Q: A tryptophan sits in a loop of the target, flavodoxin, near a run of acidic residues. How does this nanobody meet it?

Target: MSKVAIVYWSGTGNTEAMADLFEEGVTNAGGEASLIQCSNFSSSDVSDYDAFAFGCPAMGDEELEDTEFEPMYDEVEPALDGKKVVLFGSYDWNNGEWMEYWEQRAEEAGVNVVGTVIAKDYPDDEAAEQCKQAAASLV

Starting nanobody: QLQLVESGGGLVQAGGSLRLSCTASGSTFKMGWFRQGPGKEREFVAYIIVSTGKTYYADSVKGRFTISRDNAKNTLYLQMNSLKSEDTAVYYCAARTSKYTSEDVWGKGTRVTVSS

Predicted complex (target, then binder):
Amino acid sequence: MSKVAIVYWSGTGNTEAMADLFEEGVTNAGGEASLIQCSNFSSSDVSDYDAFAFGCPAMGDEELEDTEFEPMYDEVEPALDGKKVVLFGSYDWNNGEWMEYWEQRAEEAGVNVVGTVIAKDYPDDEAAEQCKQAAASLV
Amino acid sequence: QLQLVESGGGLVQAGGSLRLSCTASGSTFKMGWFRQGPGKEREFVAYIIVSTGKTYYADSVKGRFTISRDNAKNTLYLQMNSLKSEDTAVYYCAARTSKYTSEDVWGKGTRVTVSS
Repeated sequence: MSKVAIVYWSGTGNTEAMADLFEEGVTNAGGEASLIQCSNFSSSDVSDYDAFAFGCPAMGDEELEDTEFEPMYDEVEPALDGKKVVLFGSYDWNNGEWMEYWEQRAEEAGVNVVGTVIAKDYPDDEAAEQCKQAAASLV
Repeated sequence: QLQLVESGGGLVQAGGSLRLSCTASGSTFKMGWFRQGPGKEREFVAYIIVSTGKTYYADSVKGRFTISRDNAKNTLYLQMNSLKSEDTAVYYCAARTSKYTSEDVWGKGTRVTVSS
């Protein structure tokens, strides 16, 4: 059974709703999902899982959330070399540019980004299906 | 409480130009423009980060619209060139006072009508 860590930060709950959909998608695909807030995840946890979904909404100037998520992610990203990863999050003020920048930095670090999912505000039915399909790809 | 006042909307022929203004009553972290066309949801147009001057644009307006800000007047601008009928909308100024808040402040909007 594939063990998938779903590691996220959410401010208004939109990204948390996406994380819940990822958990459902992993479980429906026959995997074992762990839903983890980013403050409870570190590089030492990476070896416990087969694949990962990381969730962070677009913040301020198209950067990752800088008080909790980015410190965790900066530590963890080097340990993800060769690992299957999906990136996800919600946005409101742009076209999803933070996800393009995030995907680029992850690929430069050797992370195997197998998908990205973005949702404008709260995930609608289409975004919800994309979350579940991307989650299944991690199993 | 922060207040935003838009101006500069009007009727313009396709291919024409118009400049919108938005004056803020206080400090902001980022300011931007959104628009809502007939029967559509409000959509992002452009925004600027006050401290750095970095700008971001919706794909549908890149190369035609320019967002800028006069720091001394605390005023945001949207220069709209090569206007198309699909740019017809009520344009709203928006601001966020901090990168750590999800709460946006909105103006009342200014109407732009692009005639063929």

A: All structures and binding effects here are computed predictions, not measurements. Binder K30, F34, F44, Y47, A94 and D104 surround that tryptophan, W93. Binder Y47 and Y56 hydrogen-bond to the target's G60 to E62 stretch, while R96 and K99 form salt bridges with target D92 and D66, respectively. Numbering runs sequentially along each chain, without an antibody scheme. Each trial mutates the parent sequence, meaning the best binder so far.

Q: Is predicted binding preserved, improved or reduced following K30G and G32E?

A: Greatly reduced, with no reliable pose. In the parent sequence, K30 lies against target W93 and hydrogen-bonds to the target's G60 backbone. Losing that side chain, or adding an acid beside W93, could be responsible.

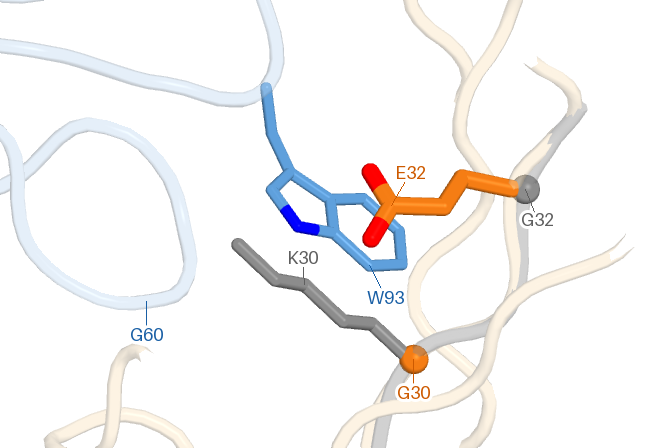
K30G and G32E overlaid on the earlier pose near G60 and W93, with old side chains gray, new ones orange and target residues blue. In every panel, a dashed line is a polar contact in that particular model; the text counts only contacts that most of the models share.

Q: Do G32L and A95V bring stronger predicted binding than the parent sequence?

A: No, it weakens sharply, and no convincing complex emerges. Both original residues only graze target W93, so there may be no room for larger ones.

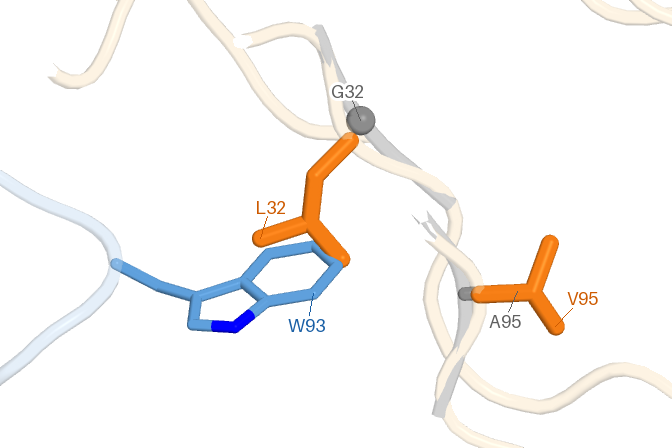
G32L and A95V overlaid on the earlier pose beside target W93.

Q: What is the expected outcome of F29R and D104M?

A: Probably much weaker binding, with the binder's placement uncertain. The mutations remove F29's ring from target G60 and D104's hydrogen bond to target W93, and their effects cannot be separated.

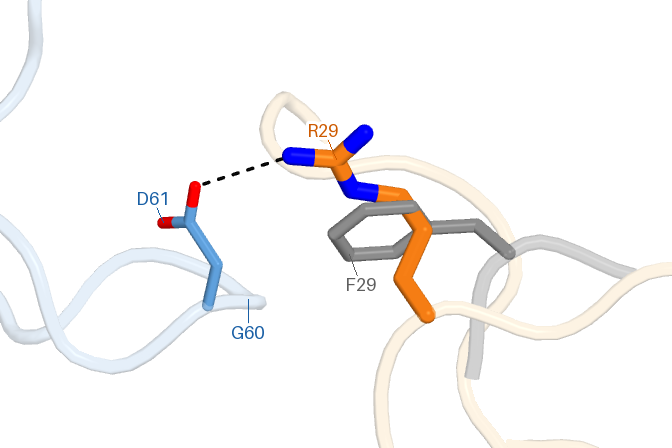
F29R with target G60 and D61.

Q: Do F29Y and K99R preserve, improve or reduce predicted binding?

A: They improve it, and both are carried forward. Where K99 pairs only with target D66, R99 pairs with E65 and D66 and rests against M59, plausibly thanks to arginine's broader charged group. Y29 packs less on target G60 than F29 does. Binder K30 and K54 gain salt bridges to target D92 and E63, while binder Y100 loses its hydrogen bond to D66.

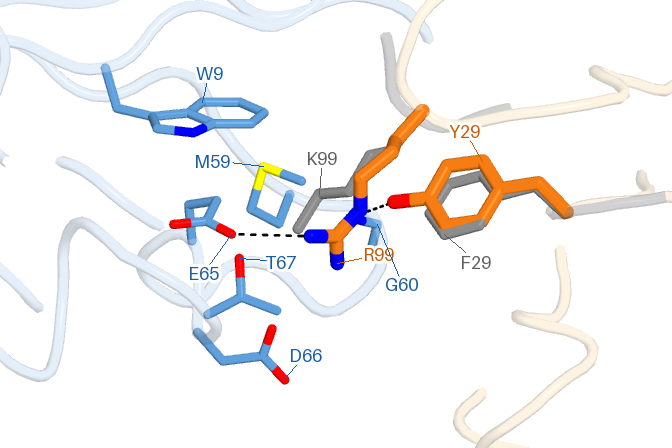
K99R and F29Y near target M59, G60, E65 and D66, with the old binder overlaid on the new pose.

Q: Do I49G and T52K strengthen modelled binding?

A: Yes, and both join the parent sequence. G49 gives up most of isoleucine's contact with target G60 and D61. Unlike T52, which has no steady contact, K52 forms a salt bridge with target E63 and hydrogen-bonds through its backbone to D61. A positive charge seems to suit this acidic loop, though either mutation may contribute.

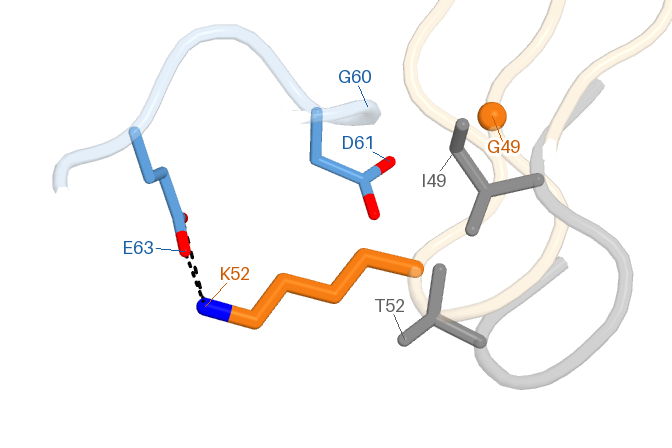
I49G and T52K with target G60, D61 and E63.

Q: What is expected from K30F and S102T?

A: Probably greatly diminished binding. F30 still touches target W93 but cannot keep lysine's salt bridge to D92, and binder Y29 loses its hold on target G60. Closer contact between T102 and target T12 apparently does not compensate.

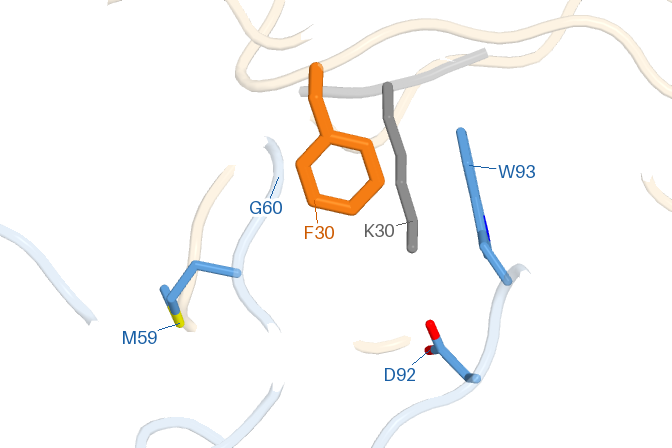
K30F with target M59, G60, D92 and W93.

Q: Is modelled binding preserved, improved or reduced after S51K, T101S and S102V?

A: Reduced. S51 only brushes target D61, whereas K51 bonds to it through the backbone and pairs with target D66. V102 settles against target T12, which position 101 hardly reaches either way. These added contacts do not explain the decline.

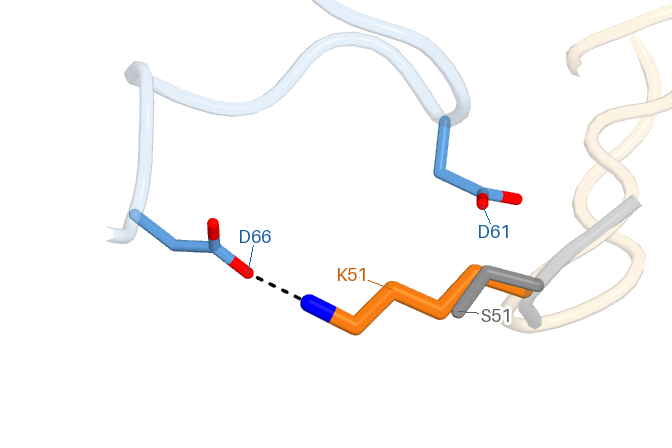
S51K with target D61 and D66.

Q: Does S51K with K54H give stronger predicted binding?

A: No, it roughly matches the parent sequence, which stays. K51 again engages target D61 and D66. H54 trades lysine's salt bridge with target E63 for packing and a backbone hydrogen bond to D61, so gains and losses may cancel.

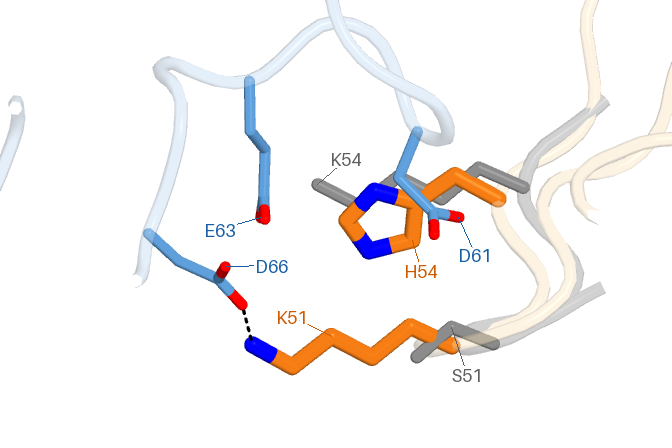
S51K and K54H with target D61, E63 and D66.

Q: What is the expected outcome of K30Y, G32R and Y56N?

A: Probably far weaker binding, without a dependable pose. K30's salt bridge to target D92 and Y56's ring against target E62 are removed, and a long side chain enters beside target W93. Any of these could be the cause.

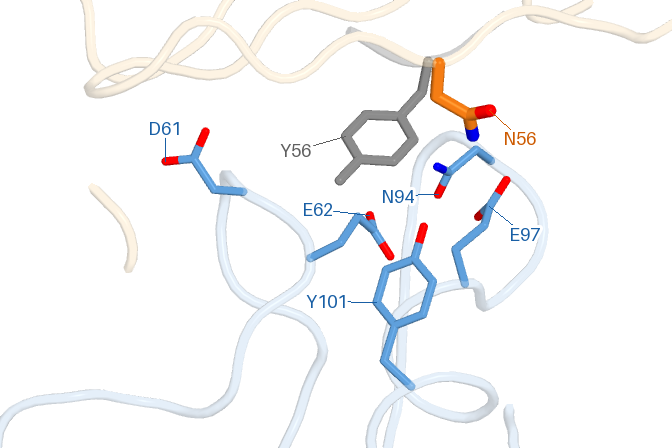
Y56N overlaid on the earlier pose near target D61, E62 and E97.

Q: Do K30R and Y100N preserve, improve or reduce computed binding?

A: They reduce it greatly. R30 keeps lysine's contacts with target D92 and W93, but N100 only skims target W9 and G11, where tyrosine packs. That suggests the ring matters, although arginine may also fit less well.

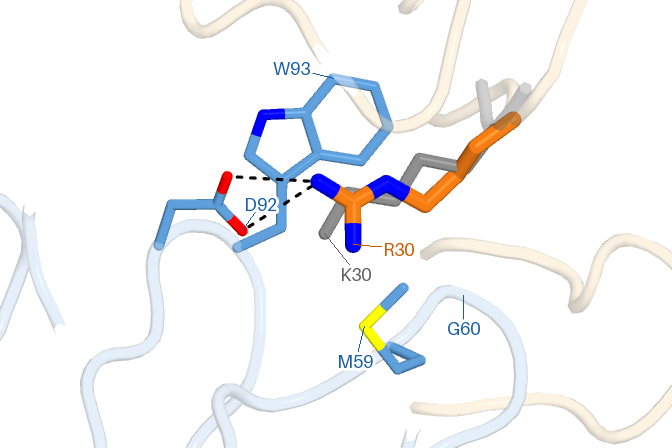
K30R with target M59, G60, D92 and W93.

Q: Do S51K, K54H and D104I strengthen predicted binding?

A: Yes, and all three are carried forward. K51 pairs with target D66, and the binder backbone from 51 to 54 hydrogen-bonds to target D61. Since S51K with K54H is about neutral, D104I makes the difference in this background. Isoleucine gives up aspartate's hydrogen bond to target W93 but still packs there. A nonpolar group may suit the ring better, and shedding a negative charge may help near an acidic surface.

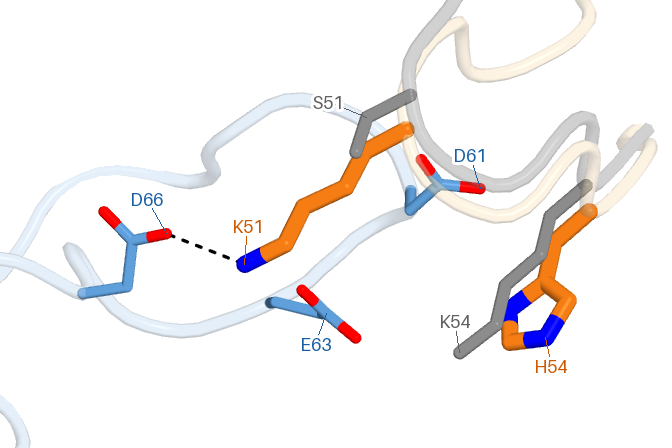
S51K and K54H beside target D61, E63 and D66.

Q: What is expected from Y47N and R99V?

A: Probably diminished binding. N47 gains a hydrogen bond to target N94 but loses tyrosine's bonds to E62. V99 still touches target W9 and M59 but cannot pair with E65 and D66. Both mutations loosen contact with the acidic loop, a likely explanation.

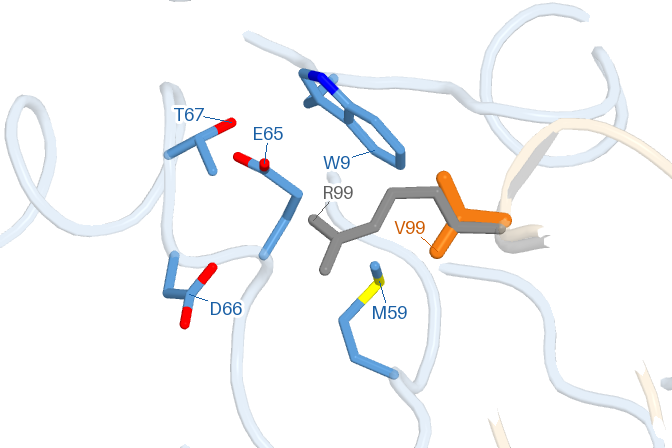
R99V with target W9, M59, E65 and D66.

Q: Is predicted binding preserved, improved or reduced following R96Y and R99N?

A: Reduced. Y96 stays against target W93 but swaps the salt bridge to D92 for a hydrogen bond. Of R99's target partners, N99 keeps only M59. Neutral polar groups appear to be poor substitutes for this pair of charges.

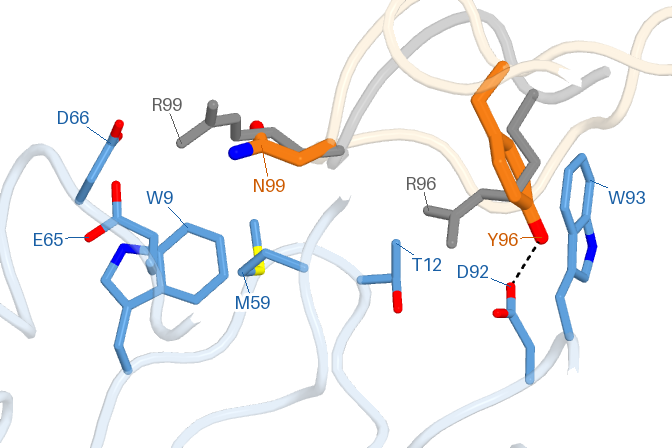
R99N and R96Y with target M59, E65, D66, D92 and W93.

Q: Do K52R and R99L bring stronger modelled binding?

A: No, it falls steeply. R52 reproduces lysine's contacts with target D61 and E63, while L99 retains target M59 but loses W9, E65 and D66. Position 99 is the likelier cause, though this trial does not isolate it.

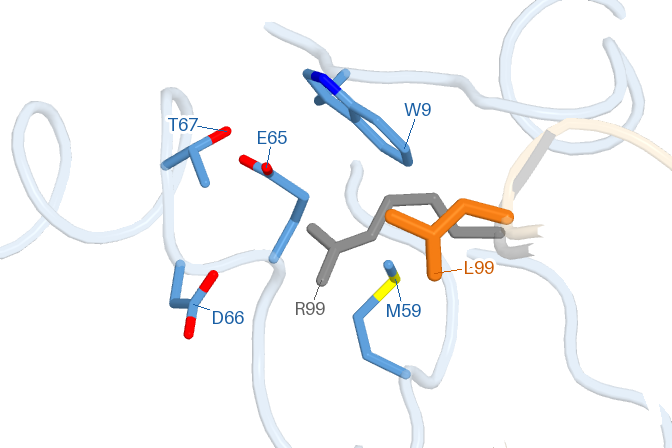
R99L with target W9, M59, E65 and D66.

Q: What is the expected outcome of K30V with R99L?

A: Probably much poorer binding, and no trustworthy pose is found. Neither nonpolar side chain can replace the parent sequence's salt bridges, from K30 to target D92 and from R99 to target E65 and D66.

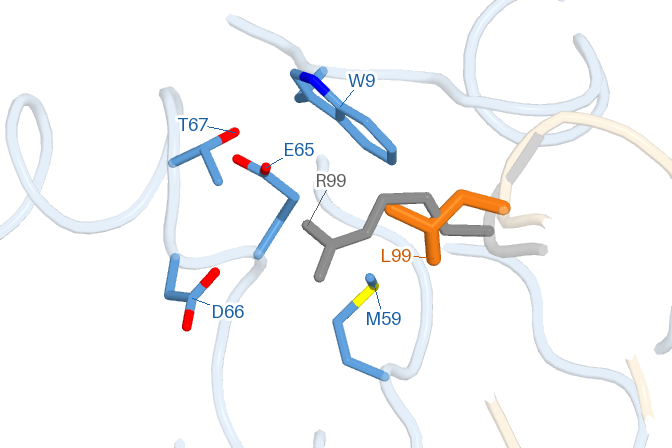
R99L near target W9, M59, E65 and D66.

Q: Do Y56K and R96T preserve, improve or reduce predicted binding?

A: They reduce it sharply. K56 gains a salt bridge to target E97 but abandons tyrosine's contacts with D61 and E62. The short T96 loses target D92 and scarcely reaches W93. One new charge pair seemingly cannot repay those losses.

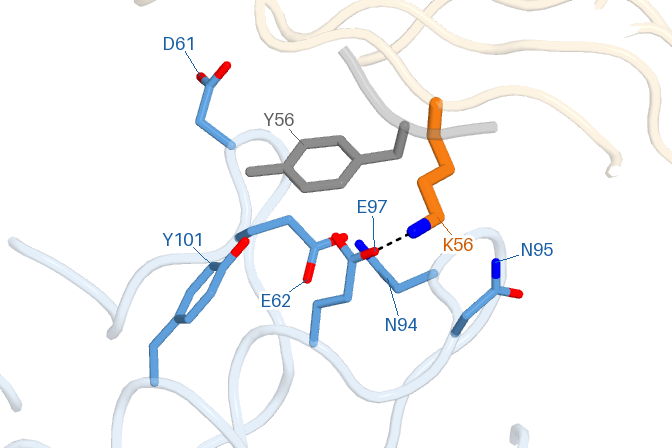
Y56K with target D61, E62 and E97.

Q: Do Y47L and R96G strengthen computed binding?

A: No, it is far weaker. L47 still lies against target E62 and W93 but lacks the hydroxyl for hydrogen bonding. G96 has no side chain to pair with target D92. Binder G53 and H54 also lose their bonds to target D61.

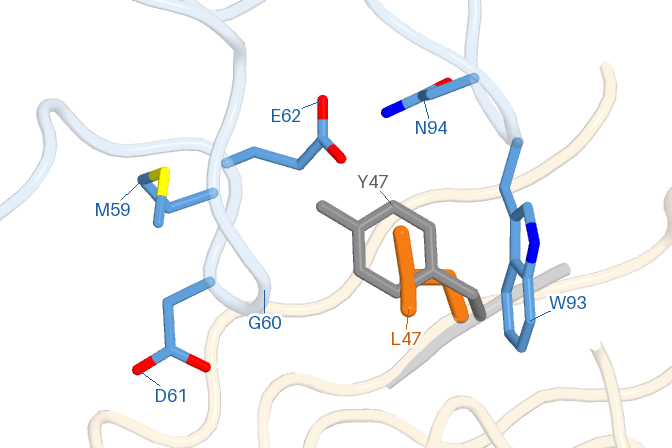
Y47L with target D61, E62 and W93.

Q: What is expected from G53L and I104L?

A: Probably diminished binding. L53 keeps the backbone bond to target D61, and L104 still meets target W93, although binder A94 loses contact with that ring. The contacts explain little here; side-chain shape or glycine's flexibility may matter.

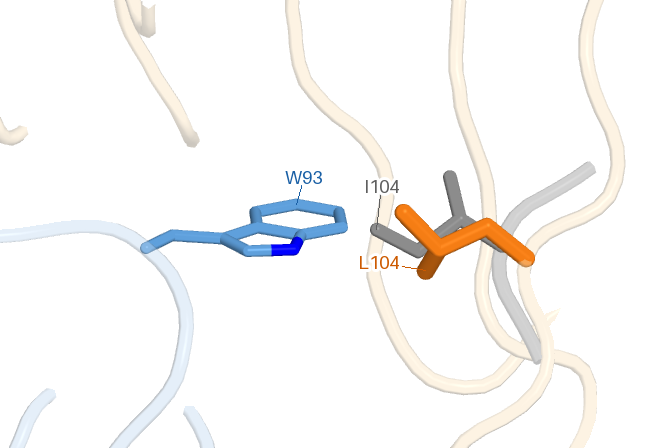
I104L with target W93.

Q: Which design comes out best overall?

A: The one carrying F29Y, I49G, S51K, T52K, K54H, K99R and D104I. It is predicted to bind far better than the starting nanobody, with a confidently modelled interface.

Its sequence: QLQLVESGGGLVQAGGSLRLSCTASGSTYKMGWFRQGPGKEREFVAYIGVKKGHTYYADSVKGRFTISRDNAKNTLYLQMNSLKSEDTAVYYCAARTSRYTSEIVWGKGTRVTVSS

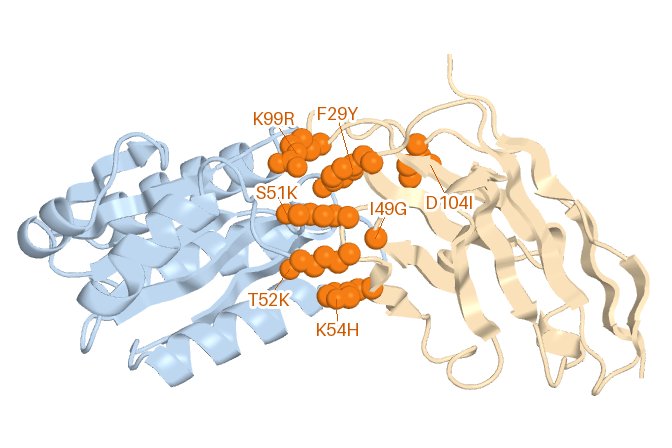
The whole final complex, with the target pale blue, the binder pale orange and side chains that differ from the start as orange spheres.

Q: What does this target want from a binder?

A: The predictions favor a snug enclosure for target W93 and positive charges facing the nearby acids. Binder F34, F44, Y47, A94 and I104 supply aromatic and nonpolar surfaces around the ring. Binder K30 and R96 do double duty, lying against W93 while pairing with target D92.

Along the acidic loop, they favor arginine at binder position 99, reaching target E65 and D66 as well as W9 and M59, and lysine at binder 52, facing target E63. The binder backbone from 51 to 54 holds target D61. Tyrosines at binder 47 and 56 combine packing with hydrogen bonds to this loop, and binder Y100 covers target W9 and G11.

The predictions disfavor designs that enlarge binder G32, replace K30, remove the charge at 96 or 99, or give up those tyrosines. Because the mutations come in groups, most of these preferences are inferences. Extra contacts or salt bridges alone do not ensure better predicted binding.